# Reading a Binder Against VapC, One Change at a Time

The target is the tRNA(FMet)-specific endonuclease VapC from Methanobacteriaceae.

Target sequence: MIFIDTGFIVGLVDSNDQWHNHAASLVSKINNEKRVICNAVIIESLNTIGKRLGSEAIKQLYINLKENFIIYNENRALYDKAVSTQIKYGGKLSLADSIIIEIMKELNITKIVSFDHHFDNKEKIVRIAH

Starting binder, an 80-residue miniprotein: MKLTKSQRKVYSELDGEDQELFLELAKMPLLAINATIVYRRLFGEKASGNGPAARKRKKKIFRKFLRKEVKENRAYLAAQ

Backbone model:
């Protein structure tokens, strides 16, 4: 199993994104993996793509996220852990990044596809960006 | 065939070179996600320009997009 963050999704979907070619190059490495996202990733992806590409892109991206990814539904207990993690790191991690870390711990996922350096040297996480 | 439901619907609406290029991208379904979004933005229910000239222009735009995506991903697609 591998976790997928917002930067990969946005980079894959928006051909003008600075990460588009990087995201496309990573597909061959993850195409046969069980790919996990969470509601925080969906929220960020739809907000970003909606602002850039408009309402039809929101509709189509949401359909494609459900078709191509396993969606973890974070509950209150996971949020409580994520807030504690965010506090542990002095508020330097976003809540979304802290949620991702706690889901990865719960599911024993060690690999994340991300262009966000904040995952480097965190919680036994290996970041895949190339 | 490994097309997702959304990709199958777009594929069935395409013809000729556009259909062939789309299928090439869809060898890895994650690569075809962007193409389905671009297609629906051009030809979807809210799209402007349904006259013959506008439709021809949109088709040219979409084909140029598909050719670019296949070219930029050629090595990865060939490995599939």
């Amino acid at each position: 199993m591998i976790f997928i963050d917002t930067g990969f999704i946005v980079g894959l979907v928006d051909s003008n994104d600075q990460w588009h070619n990087h995201a496309a190059s990573l597909v061959s490495k993850i195409n046969n993996e069980k790919r996990v996202i969470c509601n925080a990733v969906i929220i960020e992806s739809l907000n970003t793509i909606g602002k850039r590409l408009g309402s039809e892109a929101i509709k189509q991206l949401y359909i494609n996220l459900k078709e191509n990814f396993i969606i973890y539904n974070e509950n209150r207990a996971l949020y409580d852990k994520a807030v504690s993690t965010q506090i542990k790191y002095g508020g330097k991690l976003s809540l979304a990044d802290s949620i991702i870390i706690e889901i990865m711990k719960e599911l024993n996922i060690t690999k994340i596809v991300s262009f966000d350096h904040h995952f480097d040297n965190k919680e036994k996480i290996v970041r895949i960006a190339h | 065939m490994k097309l997702t439901k959304s990709q199958r619907k777009v594929y069935s609406e395409l013809d000729g070179e556009d259909q062939e290029l789309f299928l090439e991208l869809a060898k890895m379904p994650l690569l075809a996600i962007n193409a389905t979004i671009v297609y629906r933005r051009l030809f979807g229910e809210k799209a402007s320009g349904n006259g013959p000239a506008a439709r021809k222009r949109k088709k040219k735009i979409f084909r140029k997009f598909l050719r670019k995506e296949v070219k930029e991903n050629r090595a990865y697609l060939a490995a599939q």

Every structure and every verdict on binding below comes from computer modelling; none has been measured in a laboratory.

## Round 1: I37Y

Ile37 sits on the binder's helix 3. What happens if it becomes tyrosine, larger, aromatic and carrying a hydroxyl?

Prediction: I37Y is expected to hurt binding badly. In the starting design, Ile37 nestles against the target's Val13, Ala57, Gln60 and Leu61. With Tyr37 the model finds no dependable placement for the binder, so there are no new contacts to read. The likely problem is size: a bulky ring where a compact side chain fitted. The starting design remains the current lead.

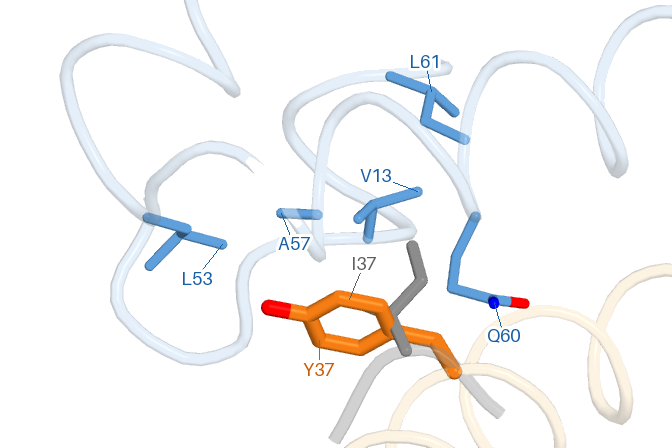
Close-up of I37Y, with the old side chain in gray, the new one in orange and the target's Val13, Leu53, Ala57, Gln60 and Leu61 in blue. These views use one predicted model apiece and draw its polar contacts as dashes; the text goes by what most predictions agree on, which may be fewer bonds.

## Round 2: L30W

Leu30 is also on helix 3. Could tryptophan, with far more greasy surface, do its job?

Prediction: the L30W binder is expected to be much weaker. Leu30 lies against the target's Val27, Ile30, Arg35, Asn68 and Phe69, a mostly hydrophobic patch. Trp30 is hydrophobic too, yet the modelled complex loses any trustworthy arrangement. Bulk, rather than polarity, is the probable fault. Leu30 stays.

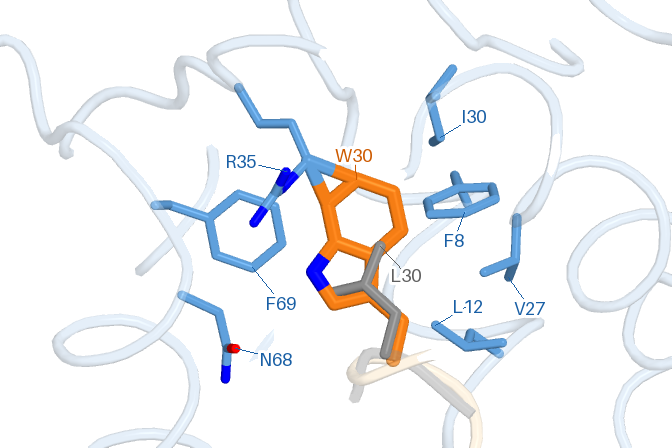
Close-up of L30W, with the target's Phe8, Leu12, Val27, Ile30, Arg35, Asn68 and Phe69.

## Round 3: K5S

Lys5 lies at the start of helix 1, at the edge of the interface. Does it matter if this long, positively charged side chain becomes a small, neutral serine?

Prediction: K5S is predicted to improve binding. The contacts do not say why. Lys5 has only a glancing touch with the target's Glu67, and Ser5 has the same. On charge alone, one might have expected lysine to be the better neighbor for glutamate. K5S is carried forward, and the design containing it becomes the current lead.

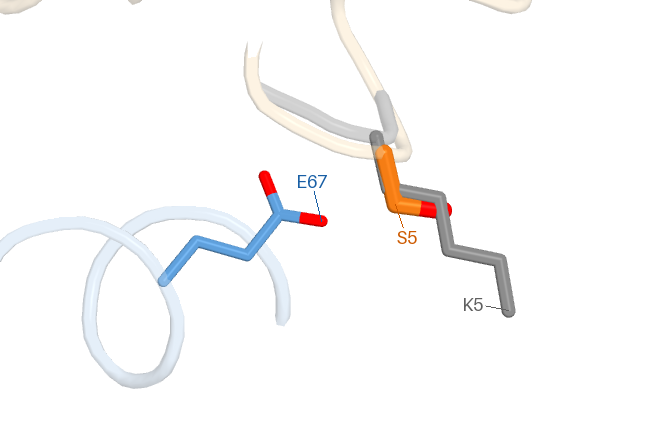
Close-up of K5S beside the target's Glu67.

## Round 4: E69D

Glu69 is on the binder's helix 4. Aspartate keeps the negative charge on a shorter side chain. Is the lost length important?

Prediction: binding is expected to be about the same. Glu69 hydrogen-bonds to the target's His20, while Asp69 merely grazes it, probably because it is shorter. Losing that bond makes little difference to the computed result, so it does not seem to carry much weight here. The change is not kept.

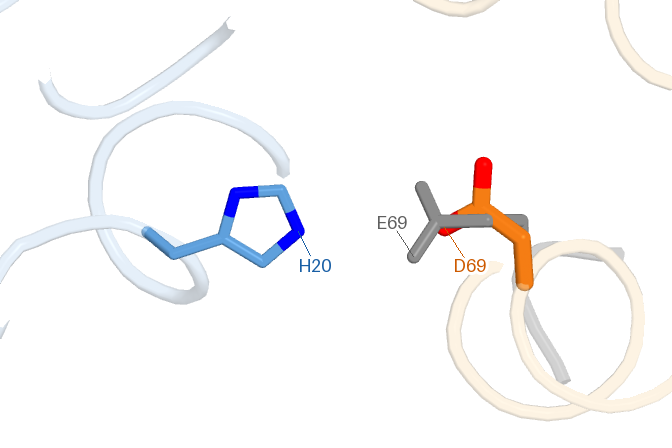
Close-up of E69D beside the target's His20.

## Round 5: T4H

Thr4 sits in the loop before helix 1. Would histidine, larger and able to form hydrogen bonds of its own, serve better?

Prediction: with T4H, predicted binding is weaker. Thr4 hydrogen-bonds to the target's Glu67 and rests against it. His4 still rests there, but now bonds to Glu67's backbone and adds a hydrogen bond to Asn68. On paper that is no poorer a set of contacts, so they leave the result unexplained. Thr4 is retained.

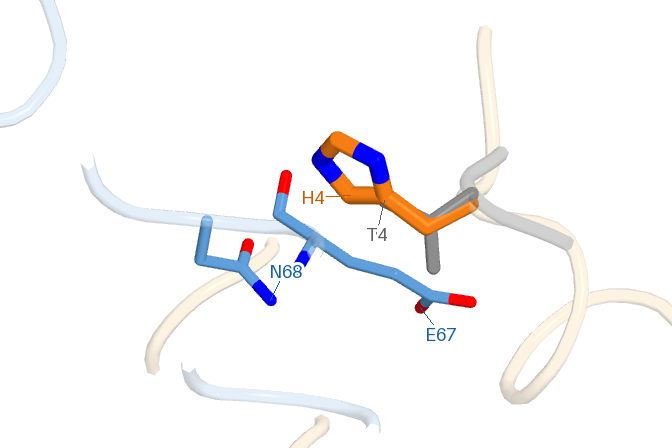
Close-up of T4H, with the target's Glu67 and Asn68.

## Round 6: N34Q

Asn34 is on helix 3. Glutamine has the same amide group on a side chain one carbon longer. Can so small an extension matter?

Prediction: N34Q is expected to help greatly. In the current lead, Asn34 only leans on the target's Val13. Gln34 keeps that contact and adds hydrogen bonds to Val13's backbone and to Ser15, plausibly thanks to its extra reach. Nearby, the binder's Ser6 and Thr36 gain hydrogen bonds to the target's Gln60, though Ser6 gives up one to Asn64 and Glu69 loses its bond to His20. N34Q joins K5S in the current lead.

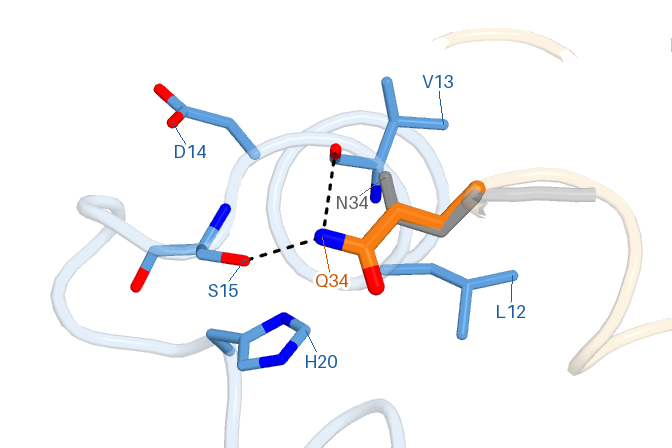
Close-up of N34Q, with the target's Leu12, Val13, Asp14, Ser15 and His20.

## Round 7: I33L

Ile33, on helix 3, is exchanged for leucine: same atoms, different branching. Is one greasy residue as good as another?

Prediction: I33L is predicted to impair binding. Ile33 packs against the target's Asn64 and Asn68; Leu33 keeps only Asn64. The neighboring Gln34 also loses its hydrogen bonds to Val13's backbone and Ser15. The altered shape of the side chain may be what disturbs this region. Ile33 remains.

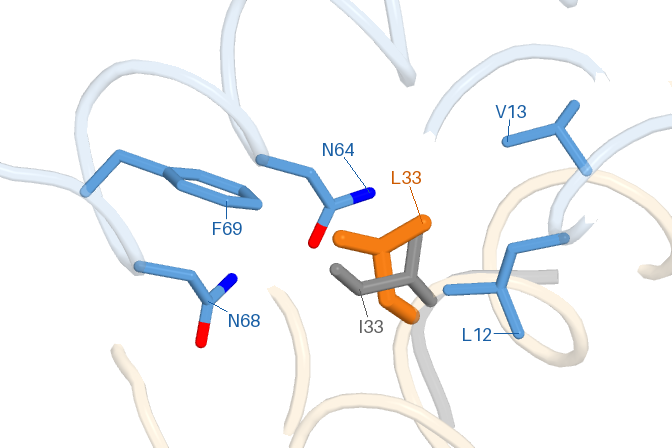
Close-up of I33L, with the target's Leu12, Val13, Asn64, Asn68 and Phe69.

## Round 8: L30W

The tryptophan change returns, this time in a lead that carries Gln34. Does the new background make room for it?

Prediction: L30W is again expected to make a far weaker binder. Leu30 now covers the target's Val27, Ile30, Arg35 and Phe69, and with Trp30 the model once more cannot settle on a believable complex. The same inference holds: the side chain is probably too large for this spot. Leucine is kept.

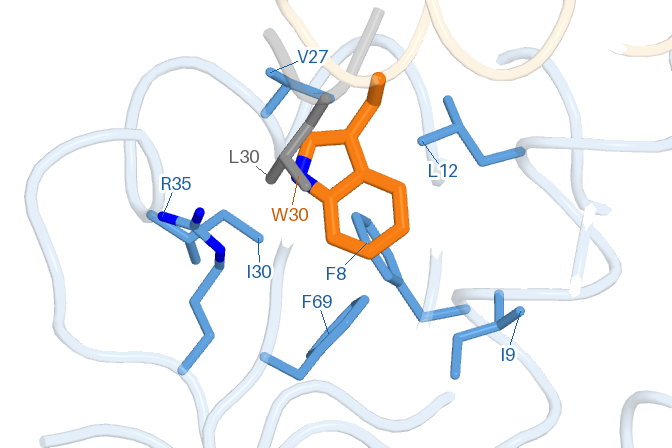
Close-up of L30W in the newer lead, with the target's Phe8, Ile9, Leu12, Val27, Ile30, Arg35 and Phe69.

## Round 9: M28E

Met28 lies in the loop leading into helix 3. What if this flexible, greasy side chain becomes a charged glutamate?

Prediction: no real difference in binding is expected. Met28 packs on the target's Val27, Ser28 and Asn31. Glu28 keeps Val27, drops Ser28 and hydrogen-bonds to Asn31, and the binder's Tyr76 gains a bond to Asn31 as well. Polar contacts seem to offset the lost greasy ones. The current lead is unchanged.

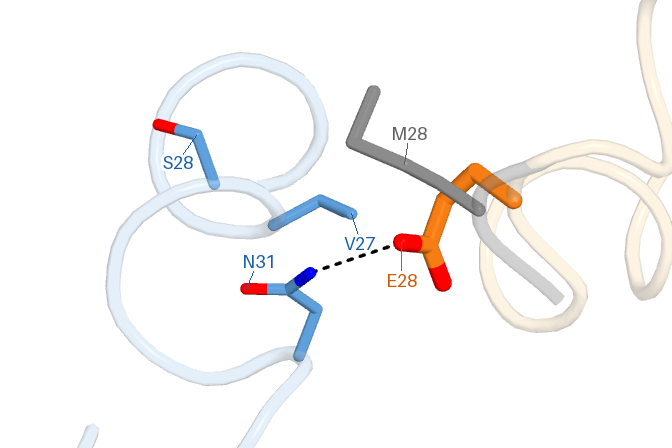
Close-up of M28E, with the target's Val27, Ser28 and Asn31.

## Round 10: L31N

Leu31 is on helix 3, next to the sensitive Leu30. Will a polar asparagine be costly here?

Prediction: L31N is expected to bind about as well as before. Both Leu31 and Asn31 rest on the target's Val27. Elsewhere the contacts shuffle: Ser6 and Thr36 lose their bonds to Gln60, while Arg40 and Arg41 gain contact with Glu56 and Tyr76 bonds to Asn21. The position appears to tolerate polarity. Leu31 stays in the lead.

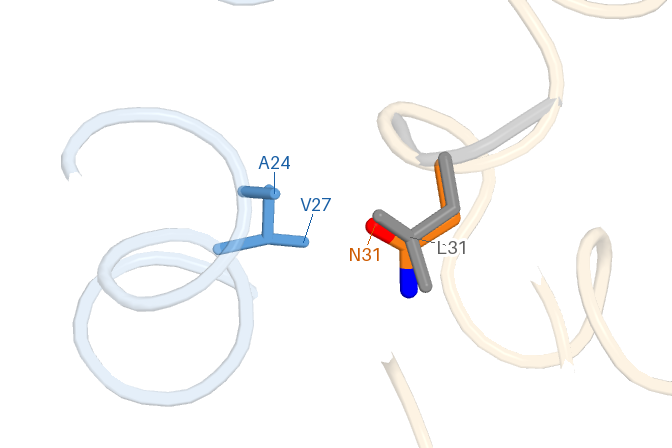
Close-up of L31N, with the target's Ala24 and Val27.

## Round 11: I33N

Back at position 33, the side chain becomes asparagine, facing two asparagines on the target. Does like suit like?

Prediction: I33N is expected to hurt severely. Ile33's packing on Asn64 and Asn68 gives way to packing on Asn64 alone, plus a hydrogen bond to Asn68 and one from the binder's backbone to Asn64. Gln34 loses its bonds to Val13's backbone and Ser15. The new hydrogen bonds evidently do not repay the loss of a hydrophobic side chain, if that is the cause. The change is dropped.

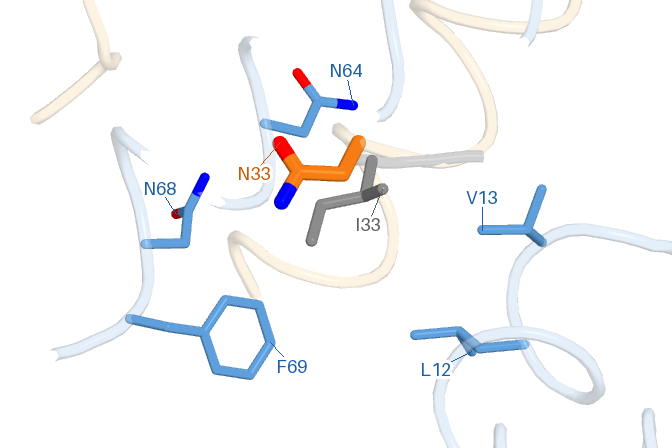
Close-up of I33N, with the target's Leu12, Val13, Asn64, Asn68 and Phe69.

## Round 12: I33S

Serine is polar like asparagine, but smaller. Does trimming the side chain rescue the idea?

Prediction: it does not; predicted binding is again much weaker. Ser33 makes the same kinds of contact as Asn33 did: packing on Asn64, a hydrogen bond to Asn68 and a backbone bond to Asn64. This time Gln34 loses only its bond to Ser15. The shared feature is the missing greasy bulk, which is the likeliest reason. Ile33 holds its place.

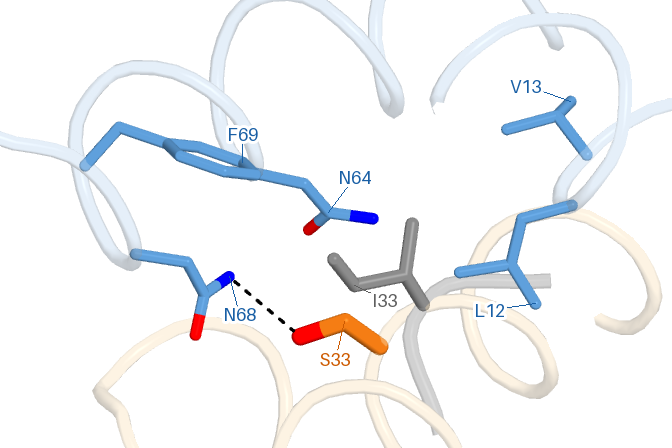
Close-up of I33S, with the target's Leu12, Val13, Asn64, Asn68 and Phe69.

## Round 13: R41V

Arg41 is near the end of helix 3. Can a short, uncharged valine replace it?

Prediction: R41V is expected to be a weaker binder. Arg41 hydrogen-bonds to the backbone of the target's Leu53 and packs on Leu53 and Ala57. Val41 touches Glu56 and Ala57 but loses Leu53 altogether. Valine cannot offer a side-chain hydrogen bond, and it is shorter, which may account for the drop. Arginine stays.

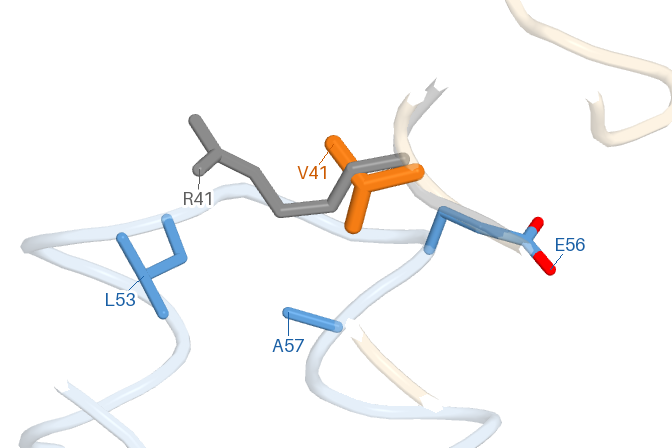
Close-up of R41V, with the target's Leu53, Glu56 and Ala57.

## Round 14: G44N

Gly44, in the loop after helix 3, has no side chain to speak of. Would asparagine put the space to use?

Prediction: G44N is predicted to impair binding, even though it adds contacts. Gly44 only brushes the target's Glu56, whereas Asn44 packs on it and hydrogen-bonds to it. Ser6 and Thr36 lose their bonds to Gln60, but L31N showed the same losses without a penalty. The contacts therefore do not explain the outcome. Glycine is kept.

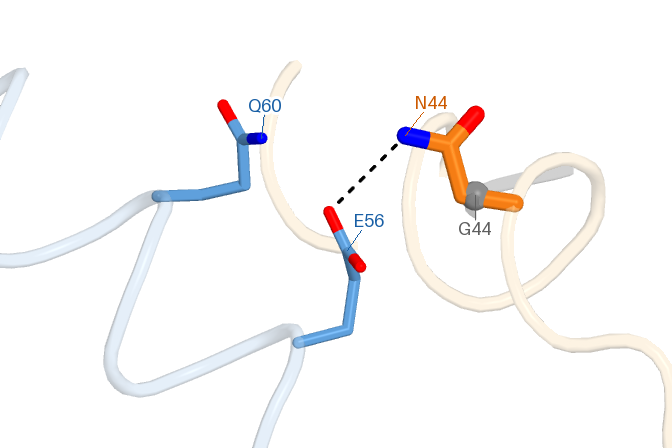
Close-up of G44N, with the target's Glu56 and Gln60.

## Round 15: Y76R

Tyr76 sits toward the end of helix 4. What does a long, positively charged arginine do in place of its ring?

Prediction: predicted binding is stronger. Tyr76 packs on the target's Ser28; Arg76 instead packs on Ala24 and Ser25 and hydrogen-bonds to Asn21. Glu69 regains its bond to His20, and Gln80 bonds to Ser25's backbone. Arginine's length and polarity plausibly suit this mixed surface. Y76R is carried forward, alongside K5S and N34Q.

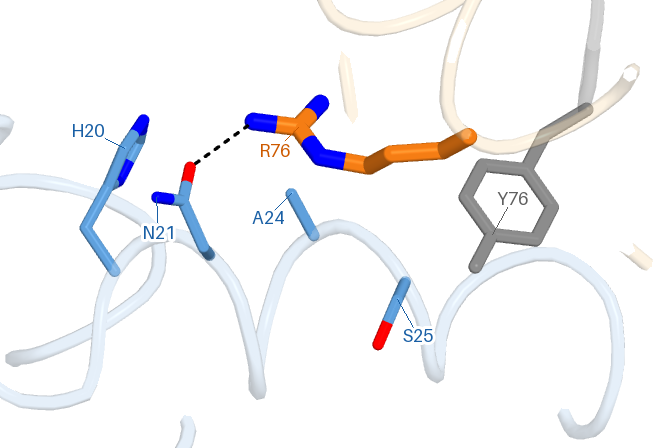
Close-up of Y76R, the old binder laid onto the new pose, with the target's His20, Asn21, Ala24 and Ser25.

## Round 16: I37W

Tyrosine has been tried at position 37. Does tryptophan, the largest side chain, fare differently?

Prediction: I37W is expected to hurt binding badly. This time there is a pose to inspect: Trp37 packs on the target's Leu53, Ala57 and Gln60 and hydrogen-bonds to Val13's backbone, but loses the packing on Val13 and Leu61 that Ile37 had. Ser6 and Thr36 also lose their bonds to Gln60. As with tyrosine, excess bulk is the simplest inference. Isoleucine remains.

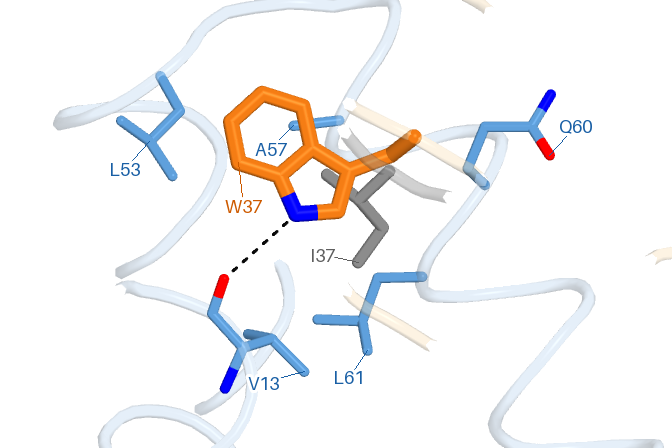
Close-up of I37W, with the target's Val13, Leu53, Ala57, Gln60 and Leu61.

## Round 17: L31V

Position 31 accepted asparagine without much effect. How about valine, greasy but smaller than leucine?

Prediction: the change is expected to be neutral. Leu31 packs on the target's Ala24 and Val27; Val31 keeps only Val27, probably because it is smaller, and Glu69 loses its bond to His20. Neither loss moves the prediction much. Leu31 is left in place.

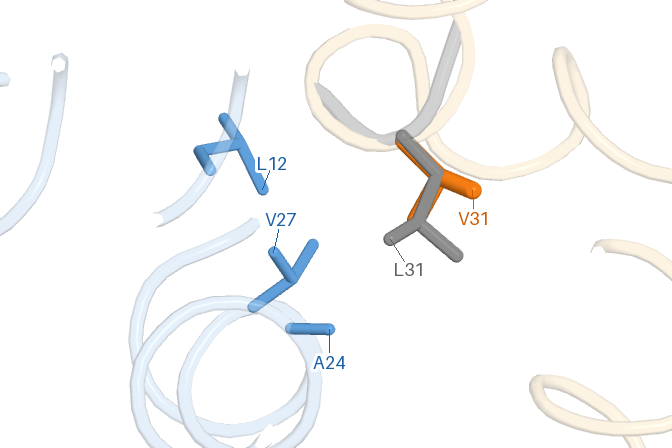
Close-up of L31V, with the target's Leu12, Ala24 and Val27.

## Round 18: F65L

Phe65 is on helix 4, at the fringe of the interface. Is its aromatic ring needed?

Prediction: binding is expected to hold steady. Phe65 only skims the target's Ser15, and Leu65 has no lasting contact at all. Arg76's bond to Asn21 and Gln80's to Ser25's backbone also disappear, without a clear cost. With so little touching the target, a small effect is unsurprising. The lead keeps Phe65.

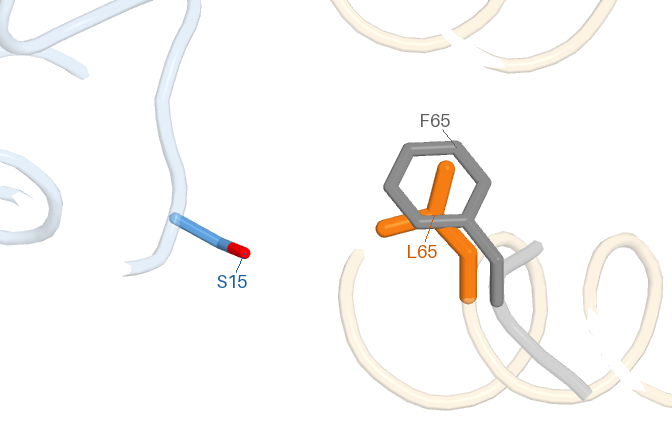
Close-up of F65L beside the target's Ser15.

## Round 19: E69Y

Position 69 tolerated a shorter acid. Will it accept tyrosine, which is aromatic and uncharged?

Prediction: E69Y is expected to be a weaker binder. Glu69 hydrogen-bonds to the target's Ser15 and His20; Tyr69 makes only light contact with Leu12 and His20. Arg76 loses its bond to Asn21 and its packing on Ala24, and Gln80 loses Ser25's backbone. Aspartate kept the negative charge and tyrosine does not, which may be why only tyrosine is penalized. Glu69 stays.

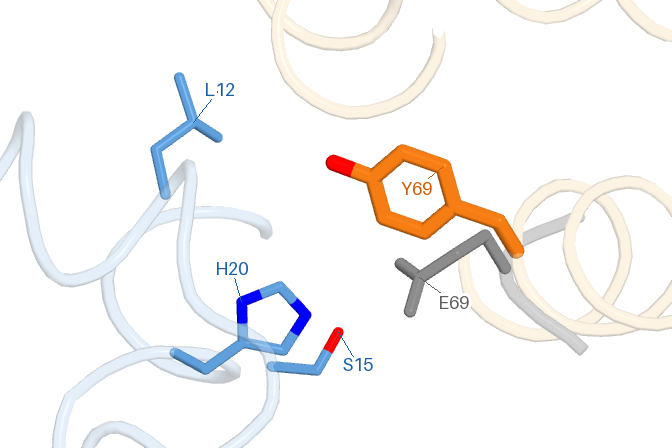
Close-up of E69Y, with the target's Leu12, Ser15 and His20.

## The final design

The best design overall is the starting binder with K5S/N34Q/Y76R, and it is predicted to bind far more strongly than the start.

Final sequence: MKLTSSQRKVYSELDGEDQELFLELAKMPLLAIQATIVYRRLFGEKASGNGPAARKRKKKIFRKFLRKEVKENRARLAAQ

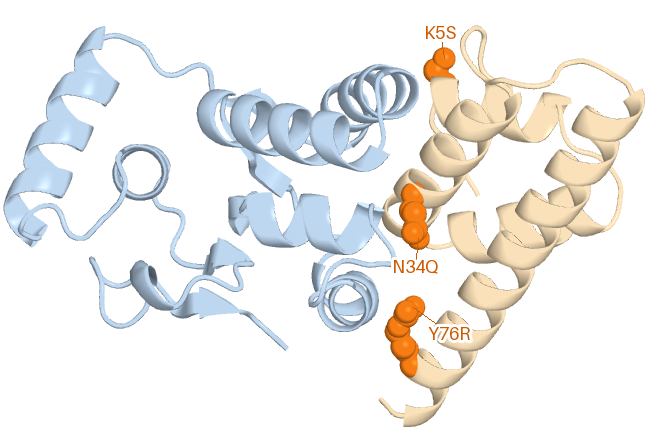
The whole final complex, with the target in pale blue, the binder in pale orange and the side chains that differ from the start as orange spheres.

## What this target wants from a binder

The predictions favor a binder whose helix 3 carries the center of the interface. At positions 30, 33 and 37 they favor medium-sized hydrophobic side chains: leucine at 30 and isoleucine at 33 and 37. Large aromatics are best avoided at 30 and 37, where every one tried is predicted to be far worse. At 33, polar replacements are heavily penalized, and even leucine costs something.

Around this greasy core, reach and polarity matter. Glutamine at 34 is favored over asparagine, in keeping with its bonds to the target's Val13 backbone and Ser15. Arginine is favored over valine at 41, near Leu53, and over tyrosine at 76, near Asn21, Ala24 and Ser25. At 69, facing Ser15 and His20, an acid looks preferable to tyrosine, although the bond to His20 alone seems to count for little.

Some preferences come without a clear reason: serine over lysine at 5, threonine over histidine at 4, and glycine over asparagine at 44. Positions 28, 31 and 65 look forgiving of the few changes tried, so they may be useful places to adjust other properties. The broader lesson is that extra contacts do not guarantee better predicted binding: several changes add hydrogen bonds and still fare worse. Here the predictions favor side chains that fit the space and match their surroundings over those that simply touch more.